The target was glucosamine-6-phosphate deaminase from Mycoplasmoidales, possibly just one domain of it. The binder, a nanobody, was modelled against its N-terminal strand, the following helix and a few residues near the C-terminus.

Target sequence: MEKNNLVNFKTSDEASQFVANQIISLVRSKPHCVLGLATGSTPIKTYEYLIQDYQLNKTDYSQVKTFNLDEYCGLKPEDKDQSYLAFMRRKLFDQINLKHNNQNFPDPNHPDQYDDLIQKNGGIDLQILGIGSNGHIGFNEPPANFDSKTSIVHLVQSTIKDNSRFFKDINDVPTTAVSMGISSILKAKQIILLAFGEHKKNAIKRLMELTKFDETLPASSLNHHSNVTIVVDDGAYPFN

Starting nanobody: EVQLVESGGGLVQAGGSLRLSCVASGITVSKNQLAWYRQPPGNERDWVATIFKTNIAYADSVKGRFTVSRDNAKNTLYLQMNSLEPEDTATYYCWDGTDRIWGQGTLVTVSS

Predicted structure:
């Protein structure tokens, strides 16, 4: 990645305001835009700023369509509140006027249908990504396949351990998920990658050092996209 | 060598306006992340606004009153400050976020 793809802020709060403003601007200029969204702790402040703007400025999400990167396979009924659907409803969707029928998640029973559904809806205008400490995007774990489509994937132990903070027991964490593939992600018109905190610094450093796809760092696939912004705070900033 | 030179600060009455300029050399303002920060007397530097390519963001405290823009031909970043309040009194800094280089700052004093 080129240094001019990187945007840095002192705090994750400032970075989140910047990212939220990009989403808000898109929604206002293209009311039927298509957003690719992520779960996890990284985008939470971004979503809080979207909710704040919605409440104060009445930004209209009624024609927006969303496509999330991934969802767990095989959640028990008693654990349904740990789904990524439930996360998105709590953290964003139920606090804005986004229609339920416009909220899309990959289906573990029909993973091959998701990429076509995205394209039938005009393709993703803006894809928000987090990054794992091992450089994964979505659940595309190293070694990654550049041509991968939305599919069922096996989670690596480090990802299961990171996710375990949301479950009573690590043995309850799903070991498979349905995730957008690398090929699926790269079809978005614009990509914003978020990385906050010291634990992301090494992955971002490796990403900035690479000029092409390396299967050991799935995020390096972004070198083959023409419209990528990497947003970091001081903790994740990779240069001296 | 990257250099950023701010100008346009001064004394202004509350409700007034000022336009700050930041002339850049050693970089291309259309390609770099550029920002305005301000440091009120005795306080830390606070983020004011960022521009990166076509993307602009403002801190909540200045939204609707301040506007960032640039002139690529003059390699210059601007901050238009309207409806100034005494709380806007600060040294205003231009920042090149891509290279992490600061200008020397320009003082804005807003009197009641």
């Amino acid at each position: 990645m080129e240094k001019n793809n990187l945007v840095n802020f002192k705090t994750s709060d400032e970075a989140s305001q910047f990212v939220a403003n990009q989403i808000i601007s898109l929604v206002r200029s293209k009311p039927h835009c298509v957003l690719g969204l992520a779960t996890g702790s990284t985008p939470i402040k971004t979503y809080e700023y979207l909710i704040q703007d919605y409440q104060l400025n009445k930004t209209d999400y009624s024609q927006v369509k969303t496509f999330n990167l991934d969802e767990y396979c095989g959640l028990k009924p008693e654990d349904k509140d740990q789904s990524y659907l439930a996360f998105m409803r709590r953290k964003l969707f139920d606090q804005i006027n986004l229609k339920h029928n416009n909220q899309n998640f990959p289906d573990p029973n029909h993973p091959d249908q998701y990429d076509d559904l995205i394209q039938k809806n005009g393709g993703i205008d803006l894809q928000i990504l987090g990054i794992g400490s091992n450089g994964h995007i979505g659940f595309n774990e190293p070694p990654a396949n550049f041509d991968s489509k939305t599919s069922i994937v096996h989670l690596v132990q480090s990802t299961i351990k990171d996710n375990s903070r949301f479950f009573k027991d690590i043995n309850d964490v799903p070991t498979t998920a349905v995730s957008m593939g690398i090929s699926s992600i790269l079809k978005a018109k614009q990509i914003i990658l978020l990385a906050f905190g010291e634990h992301k610094k090494n992955a971002i450093k490796r990403l900035m050092e690479l000029t092409k796809f390396d299967e050991t760092l799935p995020a390096s696939s972004l070198n083959h996209h023409s419209n990528v912004t990497i947003v970091v705070d001081d903790g994740a900033y990779p240069f001296n | 060598e990257v250099q950023l030179v701010e100008s346009g600060g001064g004394l202004v009455q509350a409700g007034g306006s000022l336009r700050l300029s930041c002339v850049a050399s050693g970089i291309t303002v259309s390609k770099n992340q550029l920002a305005w920060y301000r440091q009120p007397p005795g306080n830390e530097r606070d983020w004011v606004a960022t521009i990166f390519k076509t993307n602009i963001a403002y801190a909540d405290s200045v939204k609707g009153r301040f506007t960032v823009s640039r002139d690529n031909a003059k390699n210059t970043l601007y901050l238009q400050m309207n409806s100034l309040e005494p709380e806007d009194t600060a040294t205003y800094y231009c920042w090149d976020g891509t290279d992490r280089i600061w200008g020397q700052g320009t003082l804005v004093t807003v009197s009641s």

None of these nanobodies was made or assayed, so every structure and binding effect is a prediction. Numbering runs sequentially along each chain, without an antibody scheme. Each variant was built on the baseline, meaning the best design up to that point.

## Variant 1: W95Q

The binder's Trp95, in CDR3, only grazed target Asn8. With glutamine there, predicted affinity fell sharply. Gln95 made no steady target contact. Losing so light a touch hardly explains the drop, though the indole may have supported the loop's shape.

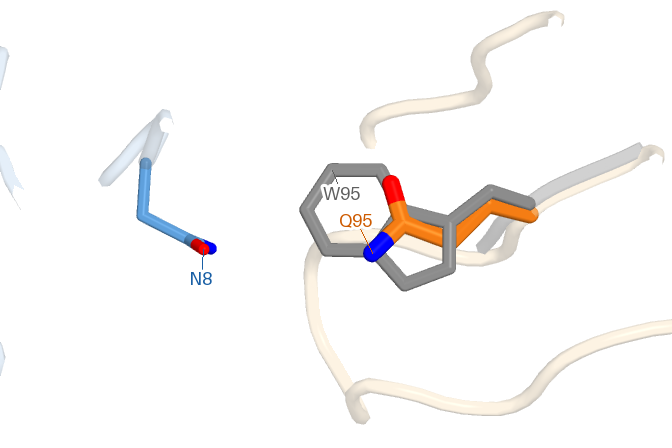
W95Q beside target Asn8, with the old side chain gray, the new one orange and target residues blue. Only one of the repeated predictions is pictured each time, with dashes for its possible hydrogen bonds; the text counts only contacts that most of the models share.

## Variant 2: A57G

Ala57 in CDR2 rested against Phe18 and Asn21 of the target helix. The glycine variant was predicted to bind better and became the baseline. Gly57 itself only brushed the helix, but binder Trp47 gained packing on target Phe18, and hydrogen bonds formed from Lys53 to the target's Asn4 backbone and from the Tyr58 backbone to target Asn21. Removing the methyl probably let the surrounding surfaces settle together.

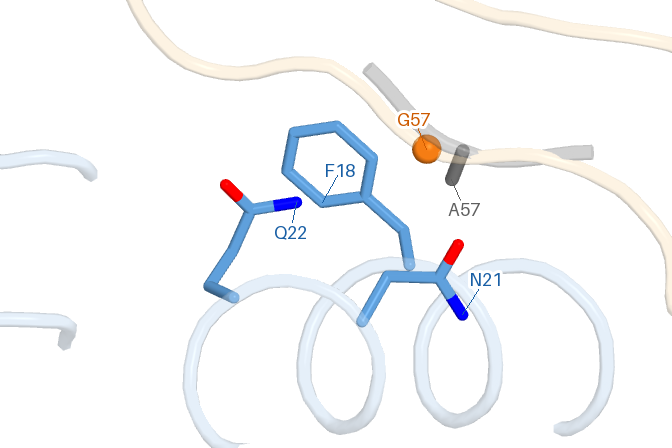
A57G with target Phe18, Asn21 and Gln22.

## Variant 3: N55M

CDR2's Asn55 lay against target Phe18 and Gln22. The modelled interaction got stronger with methionine, and the swap was carried forward alongside A57G. Met55 kept both contacts and also reached target Thr229. A longer, nonpolar side chain likely suited the phenyl ring and threonine methyl better than an amide did.

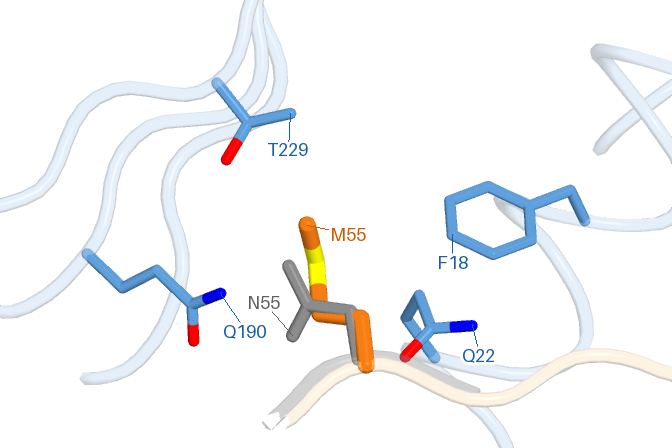
N55M among target Phe18, Gln22, Gln190 and Thr229.

## Variant 4: G57R

Arginine replaced Gly57, which skimmed target Phe18, Asn21 and Gln22. The modelled interface deteriorated badly. Arg57 packed against target Gln17, Phe18 and Asn21, but framework Trp47 lost its hold on target Phe9, Glu14 and Gln17. The bulk seemingly wedged the framework away, and gains elsewhere, including a salt bridge from Asp99 to target Lys3, did not compensate.

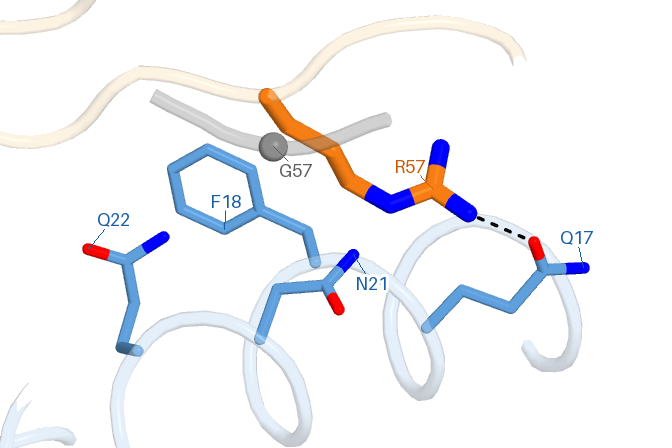
G57R with target Gln17, Phe18, Asn21 and Gln22.

## Variant 5: I56V

Ile56 in CDR2 hydrogen-bonded to target Gln22 through its backbone. Shortening it to valine left predicted affinity about level, so isoleucine stayed. Val56 made the same bond, which presumably had no need of the extra carbon.

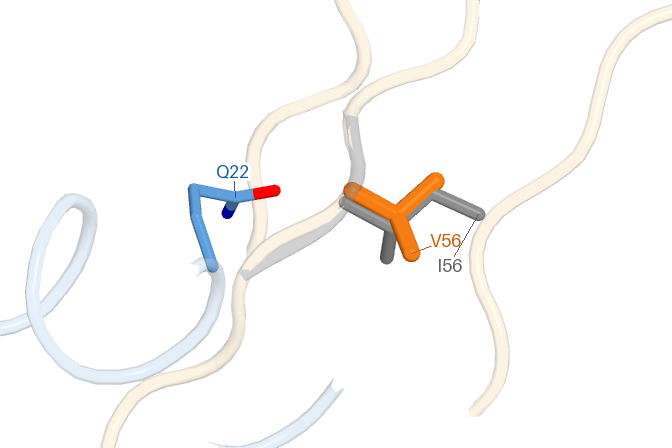
I56V next to target Gln22.

## Variant 6: G57M

This swap put a flexible, uncharged side chain where Gly57 lightly met the target helix. The variant was predicted to bind far worse. Like arginine, Met57 contacted target Gln17, Phe18 and Asn21, while binder Trp47 came off target Phe9, Glu14 and Gln17. The shared pattern pointed to size, more than charge, as the problem.

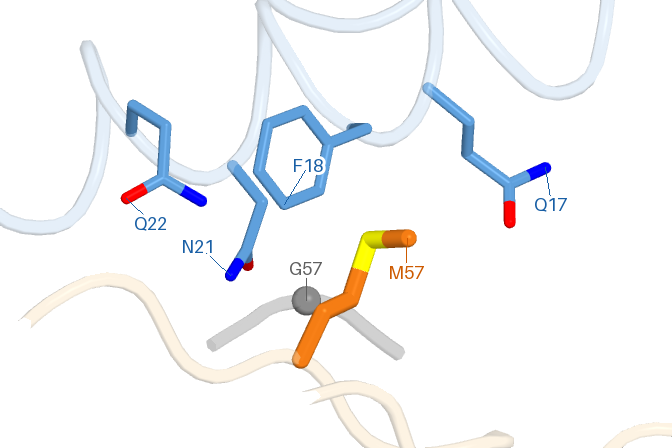
G57M with target Gln17, Phe18, Asn21 and Gln22.

## Variant 7: R100H

Arg100 in CDR3 hydrogen-bonded to the target's Asn8, formed a salt bridge with its Asp234 and leaned on its Tyr237. Histidine weakened the modelled interaction. Only the Tyr237 packing survived, probably because histidine is too short and too seldom charged to stand in for a guanidinium group.

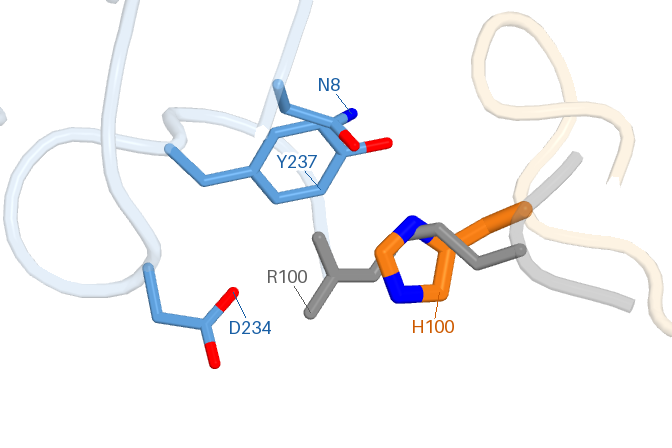
R100H with target Asn8, Asp234 and Tyr237.

## Variant 8: Q33Y

In CDR1, Gln33 sat on target Val7 and hydrogen-bonded to both the backbone and side chain of target Asn8. Predicted affinity fell steeply with tyrosine. Tyr33 packed against both residues and kept the backbone bond, but the side-chain bond vanished, as did the one from binder Gly97 to Asn8. The ring likely crowded a closely fitted polar network.

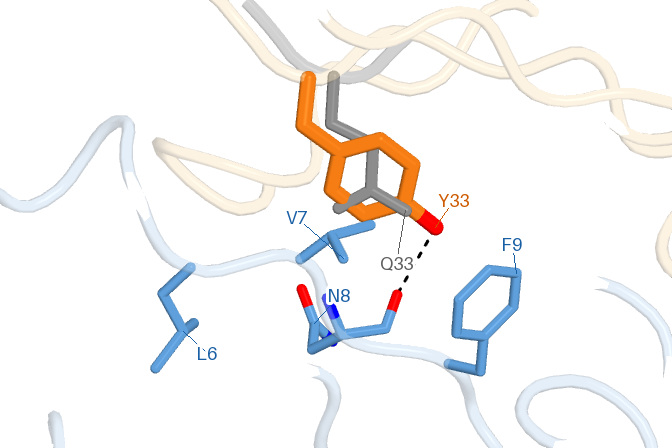
Q33Y along target Leu6, Val7, Asn8 and Phe9.

## Variant 9: A59S

Ala59, at the end of CDR2, made glancing contact with target Gln17. Serine was predicted to bind about equally well and was not adopted. Its contact was just as faint, suggesting that the hydroxyl found no useful partner.

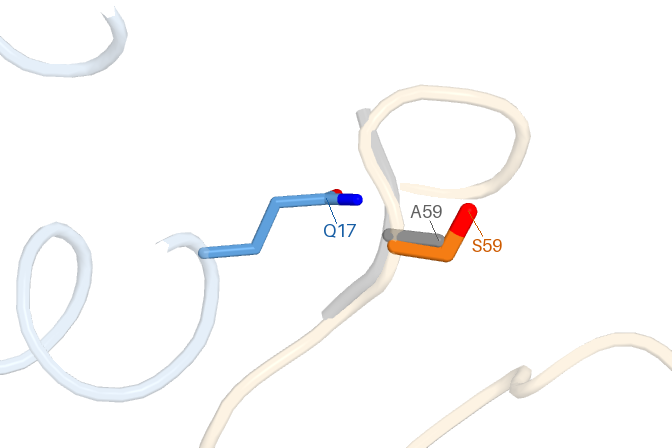
A59S near target Gln17.

## Variant 10: T98A

CDR3's Thr98 touched target Lys3 and also hydrogen-bonded to it through the binder backbone. The modelled interaction held steady with alanine, and the baseline stood. Ala98 kept the bond but lost the packing, which apparently counted for little.

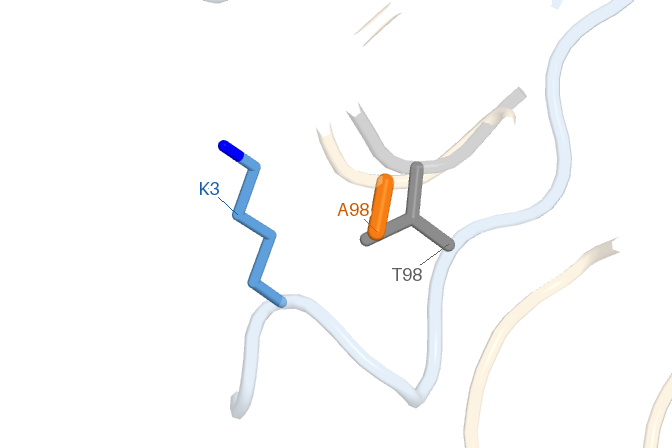
T98A beside target Lys3.

## Variant 11: K53R

Lys53 in CDR2 donated a hydrogen bond to the backbone of target Asn4. Arginine brought no real change in predicted affinity, so lysine remained. Arg53 bonded to the backbones of both target Asn4 and Val228. The cost of desolvating and ordering it may have offset the added bond.

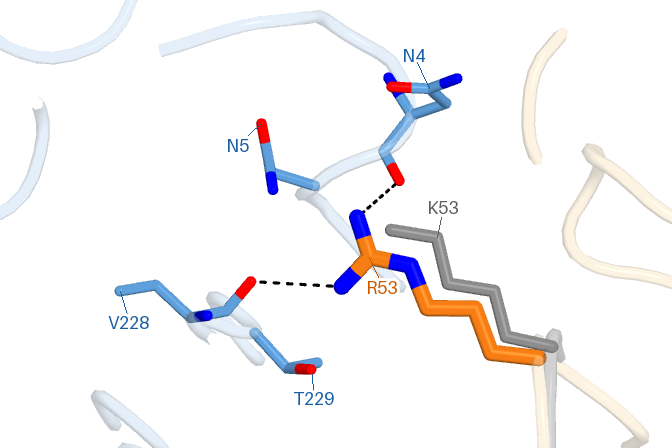
K53R with target Asn4, Asn5, Val228 and Thr229.

## Variant 12: Y58L

Tyr58 in CDR2 used its main chain to hydrogen-bond to target Asn21. With leucine, the modelled interface was about as good, and the swap was set aside. The bond persisted, so the ring seemed dispensable. Binder Lys63 also no longer sat close to the like-charged target Arg28, without evident benefit.

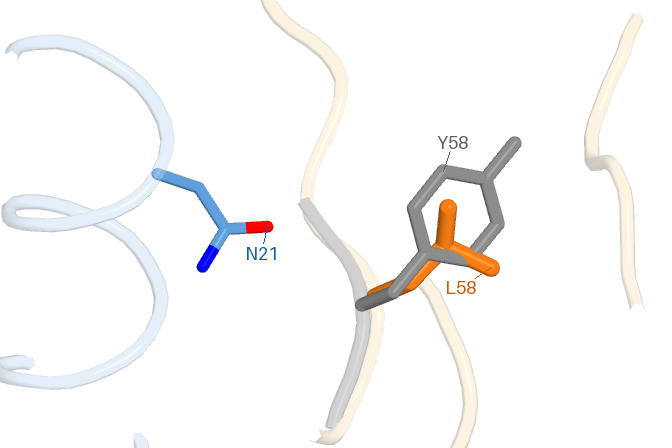
Y58L next to target Asn21.

## Variant 13: M55L

Met55 nestled against target Phe18, Gln22 and Thr229. Predicted binding was much the same with leucine, and methionine was kept. Leu55 reached the same partners, suggesting that nonpolar bulk mattered more than the sulfur.

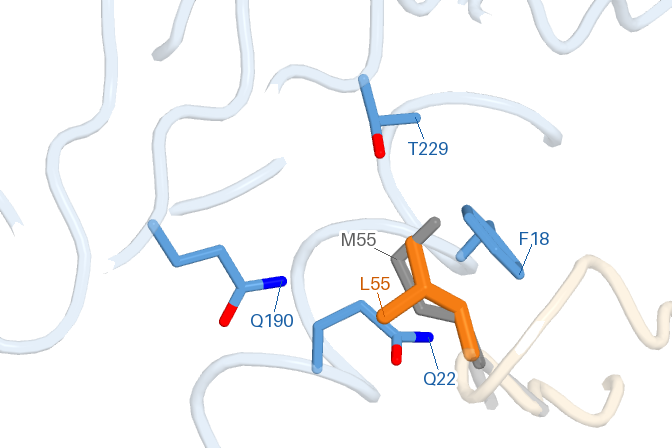
M55L among target Phe18, Gln22, Gln190 and Thr229.

## Variant 14: D99Y

In the baseline, CDR3's Asp99 scarcely reached target Lys3. Swapping in tyrosine hardly moved predicted affinity, so aspartate stayed. Tyr99 found no lasting target contact. The starting design's salt bridge here had already faded, so there was probably little to lose.

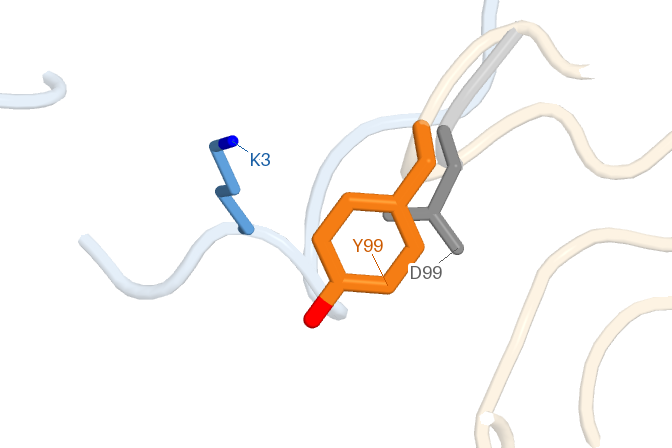
D99Y near target Lys3.

## Variant 15: T50I

Thr50 in CDR2 pressed against target Phe9 and Phe18. The isoleucine variant was predicted to bind worse. Ile50 still touched both rings, while binder Thr98 lost its packing on target Lys3, and framework Trp47 and Asp60 gained contacts with target Glu14 and Tyr49, respectively. The larger side chain may have tilted the nanobody, but the contacts gave no clear explanation.

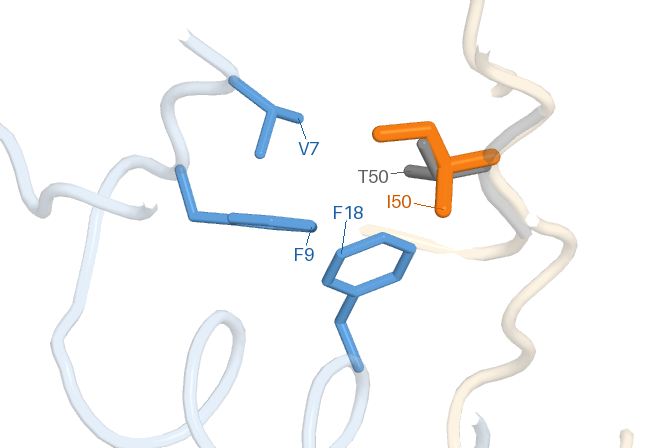
T50I with target Val7, Phe9 and Phe18.

## The final design and what the target wants

The best design carried A57G and N55M, and its predicted affinity was far above that of the start, with a confidently modelled interface.

Final nanobody: EVQLVESGGGLVQAGGSLRLSCVASGITVSKNQLAWYRQPPGNERDWVATIFKTMIGYADSVKGRFTVSRDNAKNTLYLQMNSLEPEDTATYYCWDGTDRIWGQGTLVTVSS

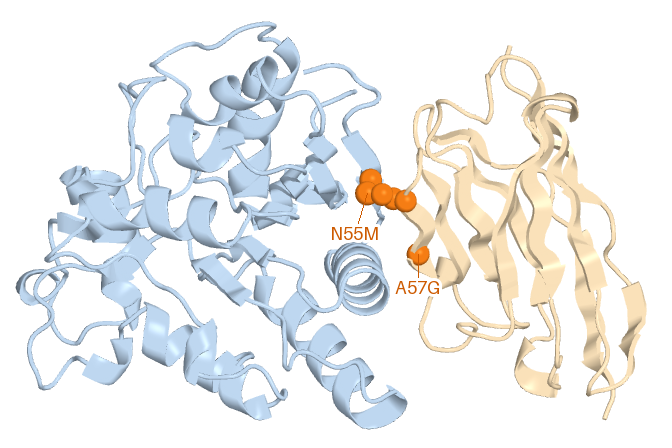
The final complex, with the target pale blue, the binder pale orange and the side chains changed from the start as orange spheres.

Around target Asn8, the predictions favored a precise polar network: the binder's Gln33, the Gly97 backbone and Arg100, which also paired with target Asp234. Nearby, they strongly preferred tryptophan to glutamine at binder position 95.

Over target Phe9 and Phe18, they favored a close fit, with binder Trp47 seated on the target, threonine rather than isoleucine at 50, a nonpolar methionine or leucine at 55, and glycine at 57. Binder positions 53, 56, 58, 59, 98 and 99 each tolerated the one swap tried. The changes to avoid, by these predictions, were a long side chain at 57, a bulky ring at 33, and giving up Trp95 or Arg100.